# Minibinder design against a Helicobacter RelE/ParE family toxin

The target is a type II toxin-antitoxin system RelE/ParE family toxin from Helicobacter, or possibly one domain of it.

Target sequence: MQLEIQAPAFKEIQKDFDRKTQEQIIEKLAYFAQNYESIIQTKNVEKLQNSDVYKYRLSLDIRAIFITYYEYENGIIVILSVTSRQNAYKSTKMQKYENLANDFLKSHKTPKKEIK

Starting binder sequence: NEVKEELLKLIEEAEELAEKLPDELKKKLEKAIEEAKRALKQGKIEDMKDDMFDFFDVVVEADDYLSEDELQNFYKNLFIFFETIRDFYKKQAQ

Backbone model:
């Protein structure tokens, strides 16, 4: 499955983690993209409350917050945030994740269909 | 070699972005580009990976000077490069 890390999430990775941890995060996200169907069925992936936003346990202390976006048969894992376990569980973060998801969907809701 | 092809694509993109940056950030990005070109010529994969983290650092710092589309496209290509390196090491273990 394709995976796209949104700019805010990449900034979190760069600013909040050292280079060795950044490499591990990116490696685990690549693994997640390649093994999505099996990983999604495990306890490492959990739906956040009554939303379409999910969290994935990258490590004991690190969570990736994501949605999926489908255009026909093509699915994209959209990484909205990569943050500490403690921050990922804060209820005040839900609006942030919904805003980031809406920002992605807004840029993809206007199809560029130019047929001459 | 797929790793070299993805690095060349990132270098070309980084050269275009550098022309849009103020002098301090432009110099930082041009330095990372020069190092990446050296790593490409020598074929040292670990050096190429370090160079990509250097690109990453500069692009994050340059966030305010780049469009959302430019940032998202660069980050997309950066992730593809890391996936390509991962696949290269998997093939070596075979």

Binding was never measured, and every structure and outcome here is a computed prediction.

## Trial 1: D50E and F53L

On binder helix 3, D50 grazed target R19, while F53 packed against target R19, Q22, E23 and I26. With D50E and F53L together, predicted affinity was lower, and the starting design stayed. E50 formed a salt bridge with R19 but sat near the like-charged E23. L53 lost Q22 and I26, and binder D57 lost its hydrogen bond to target Q14. Either repulsion or reduced packing could have been responsible.

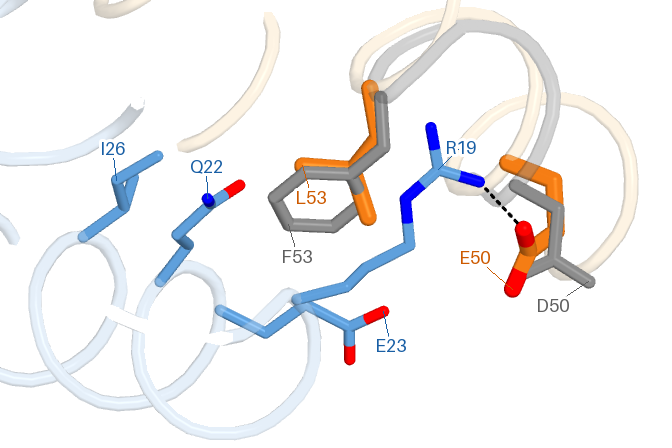
F53L and D50E beside target R19, Q22, E23 and I26, with old side chains gray, new ones orange and target residues blue. Each close-up shows one of several predicted models, with close polar atoms joined by dashes; only those that persist from model to model count as bonds in the text.

## Trial 2: K49Q

Binder K49, on helix 3, packed against target E23 and formed a salt bridge with it. K49Q was predicted to be deleterious and was dropped. The uncharged glutamine only brushed E23, and the bond between binder D57 and target Q14 disappeared, although binder D69 gained a salt bridge with target K112. The lost polar contacts may together have mattered in this background.

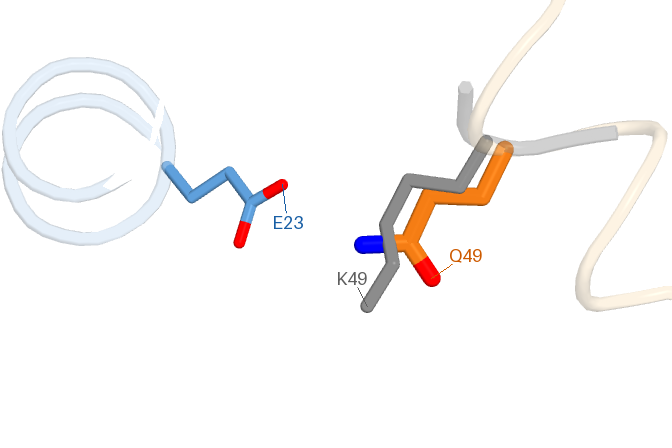
K49Q beside target E23.

## Trial 3: L7F and Y89K

Neither L7 on binder helix 1 nor Y89 on helix 4 had a steady contact with the target. The modelled interaction got stronger with L7F and Y89K, and both were carried forward in the best design so far. The new residues made no lasting target contact either, so the contacts did not explain the gain, and neither edit could be credited alone.

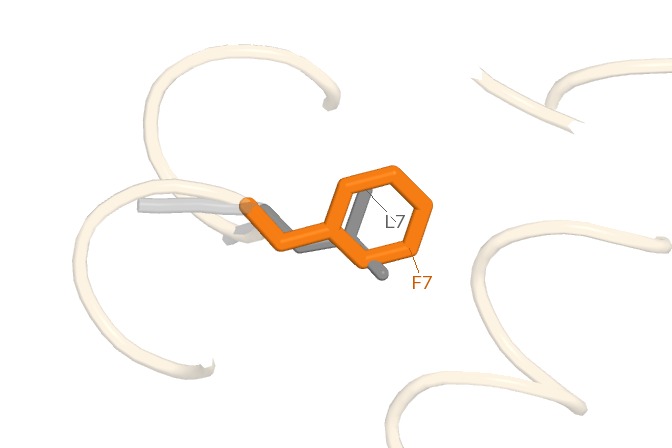
L7F, with no target residue near enough to draw.

## Trial 4: V60W and F82L

Binder V60, on helix 3, lay against target Q14 and K15, and F82, on helix 4, against target E23, I26 and E27. Combining V60W with F82L was predicted to be severely damaging, and both were discarded. The binder could no longer be placed reliably on the target. Tryptophan may have been too bulky for the valine's site, or leucine too small to replace the ring.

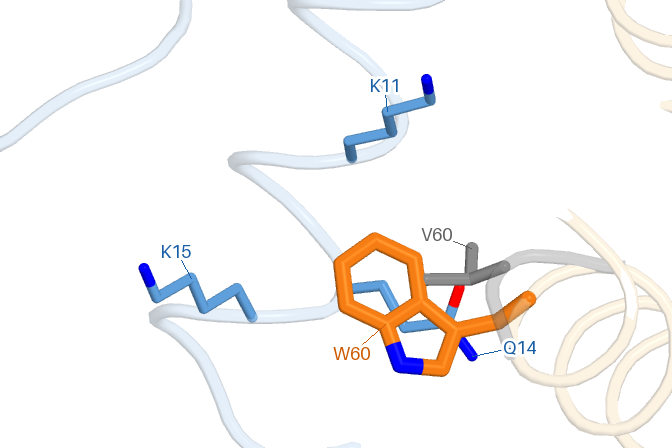
V60W beside target K11, Q14 and K15.

## Trial 5: F56L

The ring of F56, on binder helix 3, packed against target F10, I13 and Q14. F56L was predicted to be beneficial and joined the best design so far. Leucine kept F10 and Q14 but let go of I13, and binder D63 stopped packing against target K11. A smaller hydrophobic side chain may have let the helix settle more comfortably, though no new contact accounted for the gain.

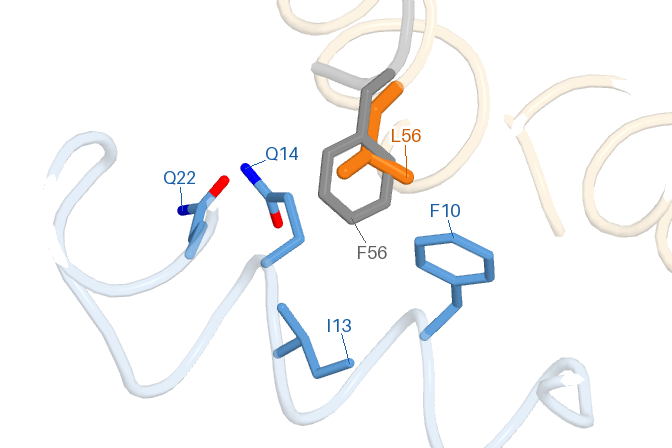
F56L beside target F10, I13, Q14 and Q22.

## Trial 6: F79V

From helix 4, binder F79 reached target strand residues L3 and I5 and helical residues I26, L29 and A30. F79V weakened the modelled interaction and was not kept. Valine retained L3 and I5 and picked up F10, but lost the rest. Binder Q72 also lost its hydrogen bond to the target I5 backbone while gaining packing on A7. Valine was probably too short to span this hydrophobic pocket.

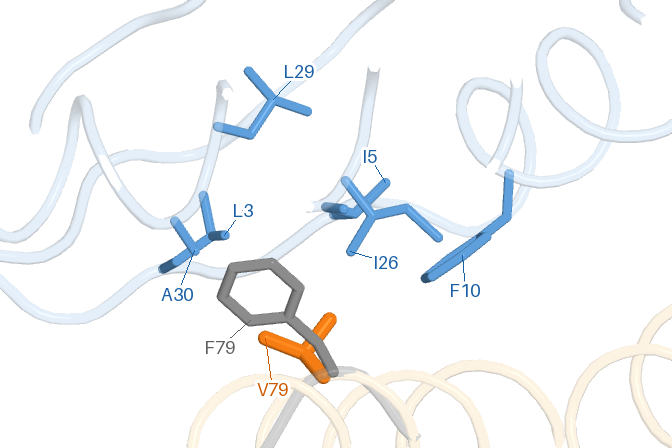
F79V beside target L3, I5, F10, I26, L29 and A30.

## Trial 7: F53W and K76T

Binder F53 covered target R19, Q22, E23 and I26, and K76, on helix 4, packed and formed a salt bridge with target E4. F53W with K76T left predicted affinity about the same, and neither was adopted. Tryptophan covered the same patch, whereas threonine hardly reached E4. Binder D54 also lost its salt bridge with target R19. The site at 53 seemed to accept a larger ring, although opposing effects could have cancelled.

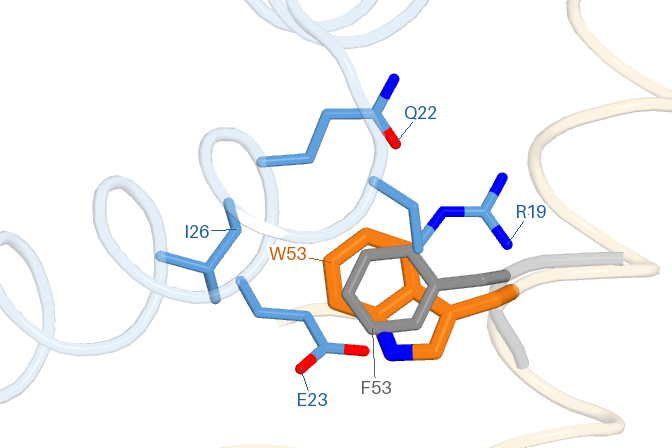
F53W beside target R19, Q22, E23 and I26.

## Trial 8: D87N

Binder D87, on helix 4, made only glancing contact with target Q34. D87N was predicted to be neutral, so aspartate stayed. Asparagine hydrogen-bonded to Q34, but a bond at the edge of an interface may add little, since water can satisfy the same groups.

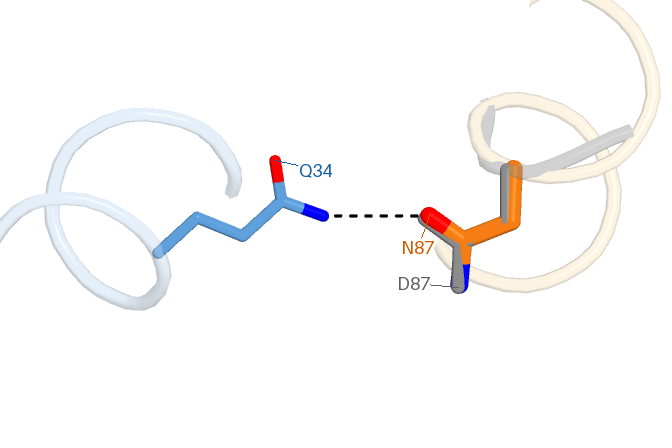
D87N beside target Q34.

## Trial 9: K49Q

K49Q was tried again, now in a binder carrying L7F, F56L and Y89K, where K49 still formed its salt bridge with target E23. The edit was predicted to be tolerated, but was not retained. This time glutamine hydrogen-bonded to E23, and binder D57 kept its bond to target Q14, which may explain the difference from trial 2.

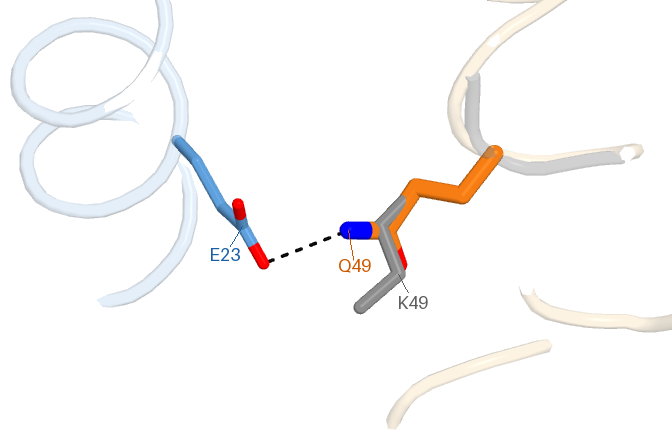
K49Q beside target E23.

## Trial 10: D50E and R86Y

Binder D50 skimmed target R19. R86, on helix 4, packed against target E27 and Y31, with a salt bridge to E27 and a hydrogen bond to Q34. The modelled interaction was essentially unchanged by D50E and R86Y, and both were set aside. E50 formed a salt bridge with R19, but binder E46 came near the like-charged target E23. Y86 lay across E27, A30, Y31 and Q34, perhaps making up for the lost polar bonds.

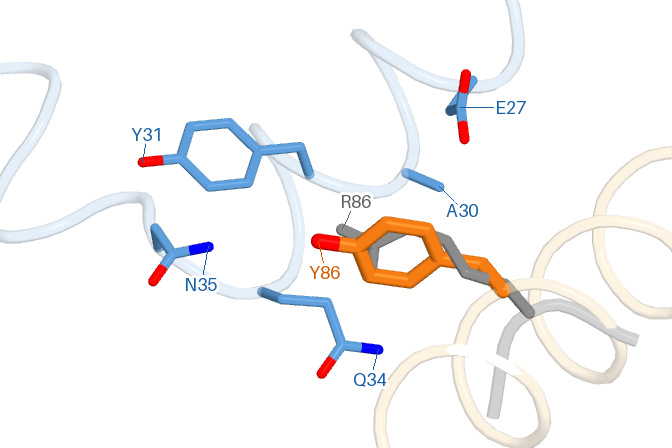
R86Y beside target E27, A30, Y31, Q34 and N35.

## Trial 11: F53L and Q72R

Binder F53 rested on target R19, Q22, E23 and I26. Q72, on helix 4, hydrogen-bonded to the backbone of target I5 and A7 and packed against Q6. Predicted affinity fell with F53L and Q72R, and the pair was rejected. L53 held only R19, while R72 gave up the backbone bonds and just grazed target S107. Either loss could have contributed.

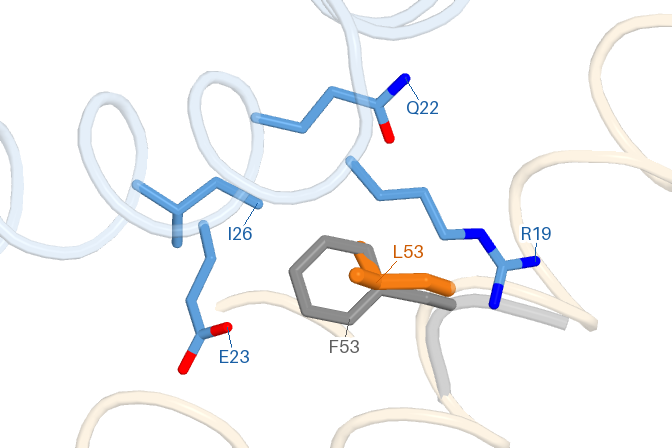
F53L beside target R19, Q22, E23 and I26.

## Trial 12: R86Y

R86Y alone replaced the binder arginine that packed against target E27 and Y31 and bonded to E27 and Q34. It was predicted to be neutral, and arginine remained. Tyrosine again spread over E27, A30, Y31 and Q34, suggesting that broad packing could substitute for charge pairing on this helical face.

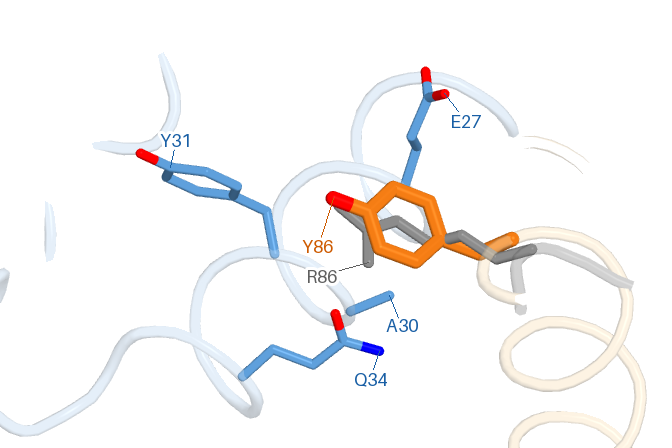
R86Y beside target E27, A30, Y31 and Q34.

## Trial 13: F53L

F53L alone removed the binder ring lying over target R19, Q22, E23 and I26. The modelled interaction got weaker, so phenylalanine stayed. Leucine reached only R19. Neighbors shifted too: binder F82 lost target E23 and E27, and the salt bridge to E27 passed from binder R86 to K49. The ring probably both covered its own patch and steadied nearby packing, and its removal could explain trials 1 and 11.

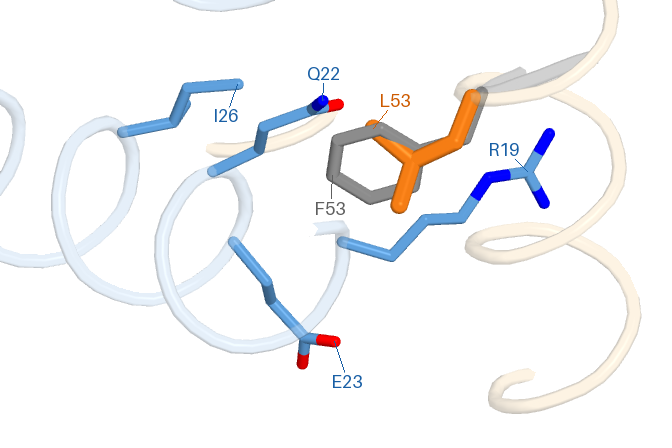
F53L beside target R19, Q22, E23 and I26.

## Trial 14: K49Q and R86Y

Binder K49 and R86 formed salt bridges with target E23 and E27, respectively. K49Q and R86Y together were predicted to be tolerated, though neither was carried forward. Q49 hydrogen-bonded to E23, and Y86 packed on E27, A30, Y31 and Q34. Both bridges appeared dispensable when other contacts took their place.

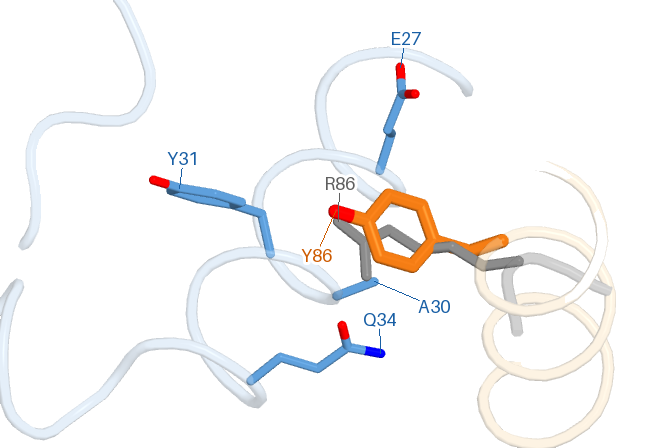
R86Y beside target E27, A30, Y31 and Q34.

## Trial 15: K49Q and F53L

Binder K49 and F53 both touched target E23, with F53 also covering R19, Q22 and I26. Pairing K49Q with F53L was predicted to be deleterious, leaving the best design so far unchanged. Q49 had no stable target contact, L53 kept only R19 and E23, and binder D50 came near the like-charged E23. Given trials 9 and 13, the missing ring was the likelier cause.

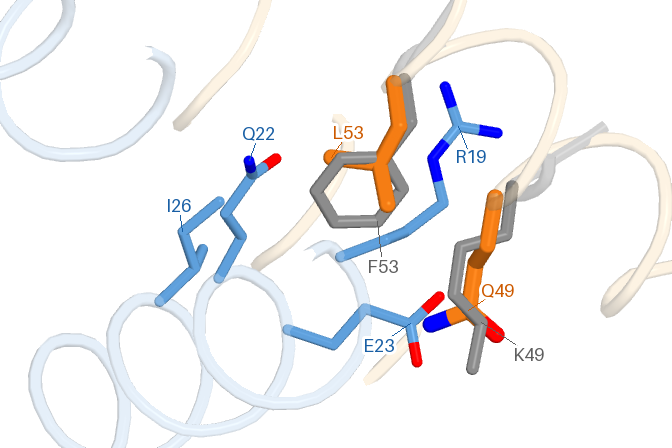
F53L and K49Q beside target R19, Q22, E23 and I26.

## Trial 16: E5R

Binder E5, on helix 1, had no consistent contact with the target. Predicted affinity held level with E5R, which was not kept. Arginine also stayed clear of the target, so the reversed charge probably had little to act on.

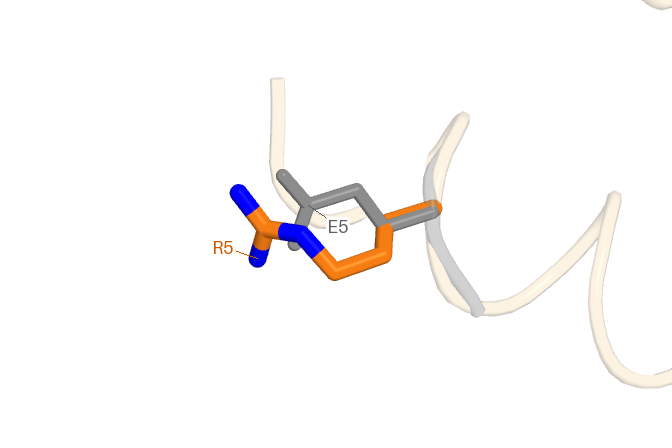
E5R, with no target residue near enough to draw.

## Trial 17: D63Q and K76L

Binder D63, on helix 3, formed a salt bridge with target K11, as K76 did with target E4. Predicted affinity was much lower with D63Q and K76L, and both were abandoned. Q63 only brushed A7 and K11, and L76 lost steady contact. Binder F53, Q72 and F79 also lost contacts with target I26, A7 and L29, respectively. Because the E4 bridge was lost without evident cost in trial 7, suspicion fell on D63Q, on leucine at 76, or on losing both bridges at once.

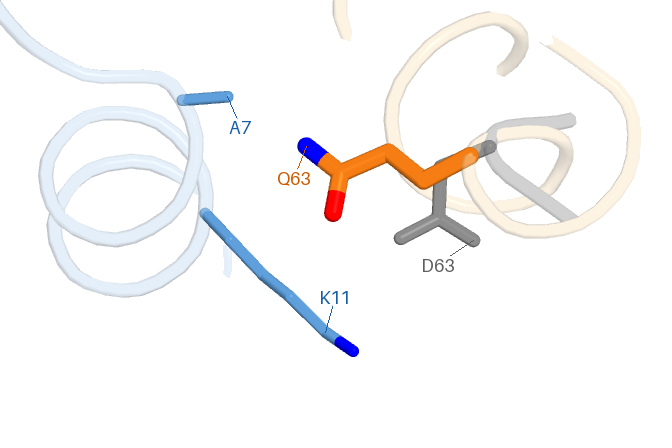
D63Q beside target A7 and K11.

## Trial 18: Q72R

Q72R alone replaced the binder glutamine that bonded to the backbone of target I5 and A7 and packed against Q6. The modelled interaction was about as strong as before, and glutamine was retained. Arginine packed on target H108 instead, and binder L71 gained contact with A7. These may have offset the lost bonds, which pointed further toward F53L as the cause in trial 11.

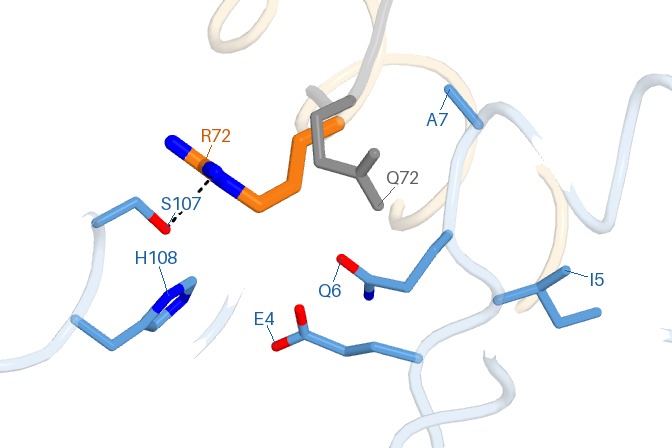
Q72R beside target E4, I5, Q6, A7, S107 and H108.

## Trial 19: F82L and R86W

Binder F82 packed against target E23, I26 and E27, while R86 engaged target E27, Y31 and Q34. F82L with R86W was predicted to be damaging, and neither was adopted. L82 kept only I26, and W86 only E27, without the broad coverage tyrosine had provided. Reduced packing along this target helix was the likely cause, though the shares of the two edits remained unknown.

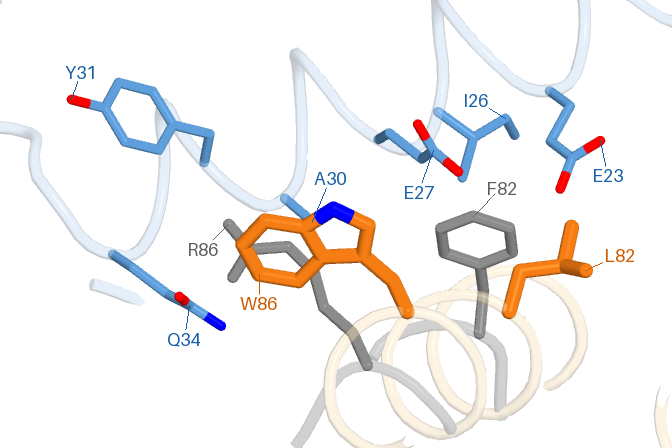
R86W and F82L beside target E23, I26, E27, A30, Y31 and Q34.

## What the predictions favor

The best design overall carried L7F, F56L and Y89K, and its predicted affinity was much higher than that of the starting design, with a confidently modelled interface.

Final binder sequence: NEVKEEFLKLIEEAEELAEKLPDELKKKLEKAIEEAKRALKQGKIEDMKDDMFDFLDVVVEADDYLSEDELQNFYKNLFIFFETIRDFKKKQAQ

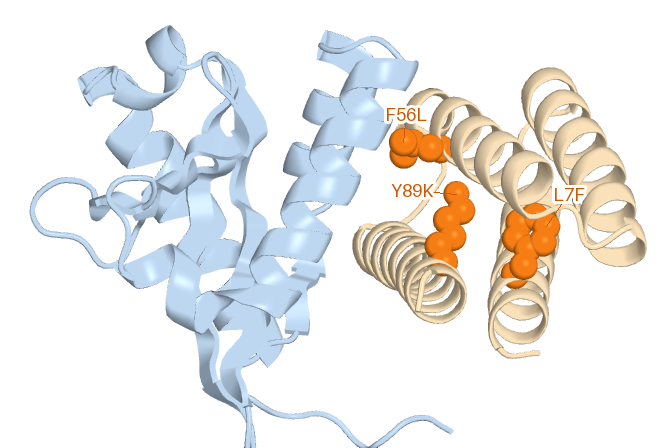
The whole final complex, with the target pale blue, the binder pale orange and side chains that differ from the start shown as orange spheres.

The predictions favored a hydrophobic center formed by binder helices 3 and 4. They called for a large side chain such as F79 spanning target L3, I5, I26, L29 and A30, and an aromatic ring at binder 53 over target R19, Q22, E23 and I26. Against target F10 and Q14, leucine at binder 56 did better than phenylalanine. Binder Y75 and L78 also covered F10 but were never varied. Keeping V60 and F82 looked prudent, although they were only changed in combinations.

Around that center, the favored design paired binder D54 and D57 with target R19, D63 with target K11, and K76 with target E4. Other polar positions were more forgiving: the final background accepted glutamine at binder 49, arginine at 72, tyrosine at 86 and asparagine at 87, without predicted gain. L7F and Y89K were favored as a pair despite lying outside the contacts.

The predictions argued against shrinking F53 to leucine or F79 to valine, against F82L combined with V60W or R86W, and against D63Q combined with K76L.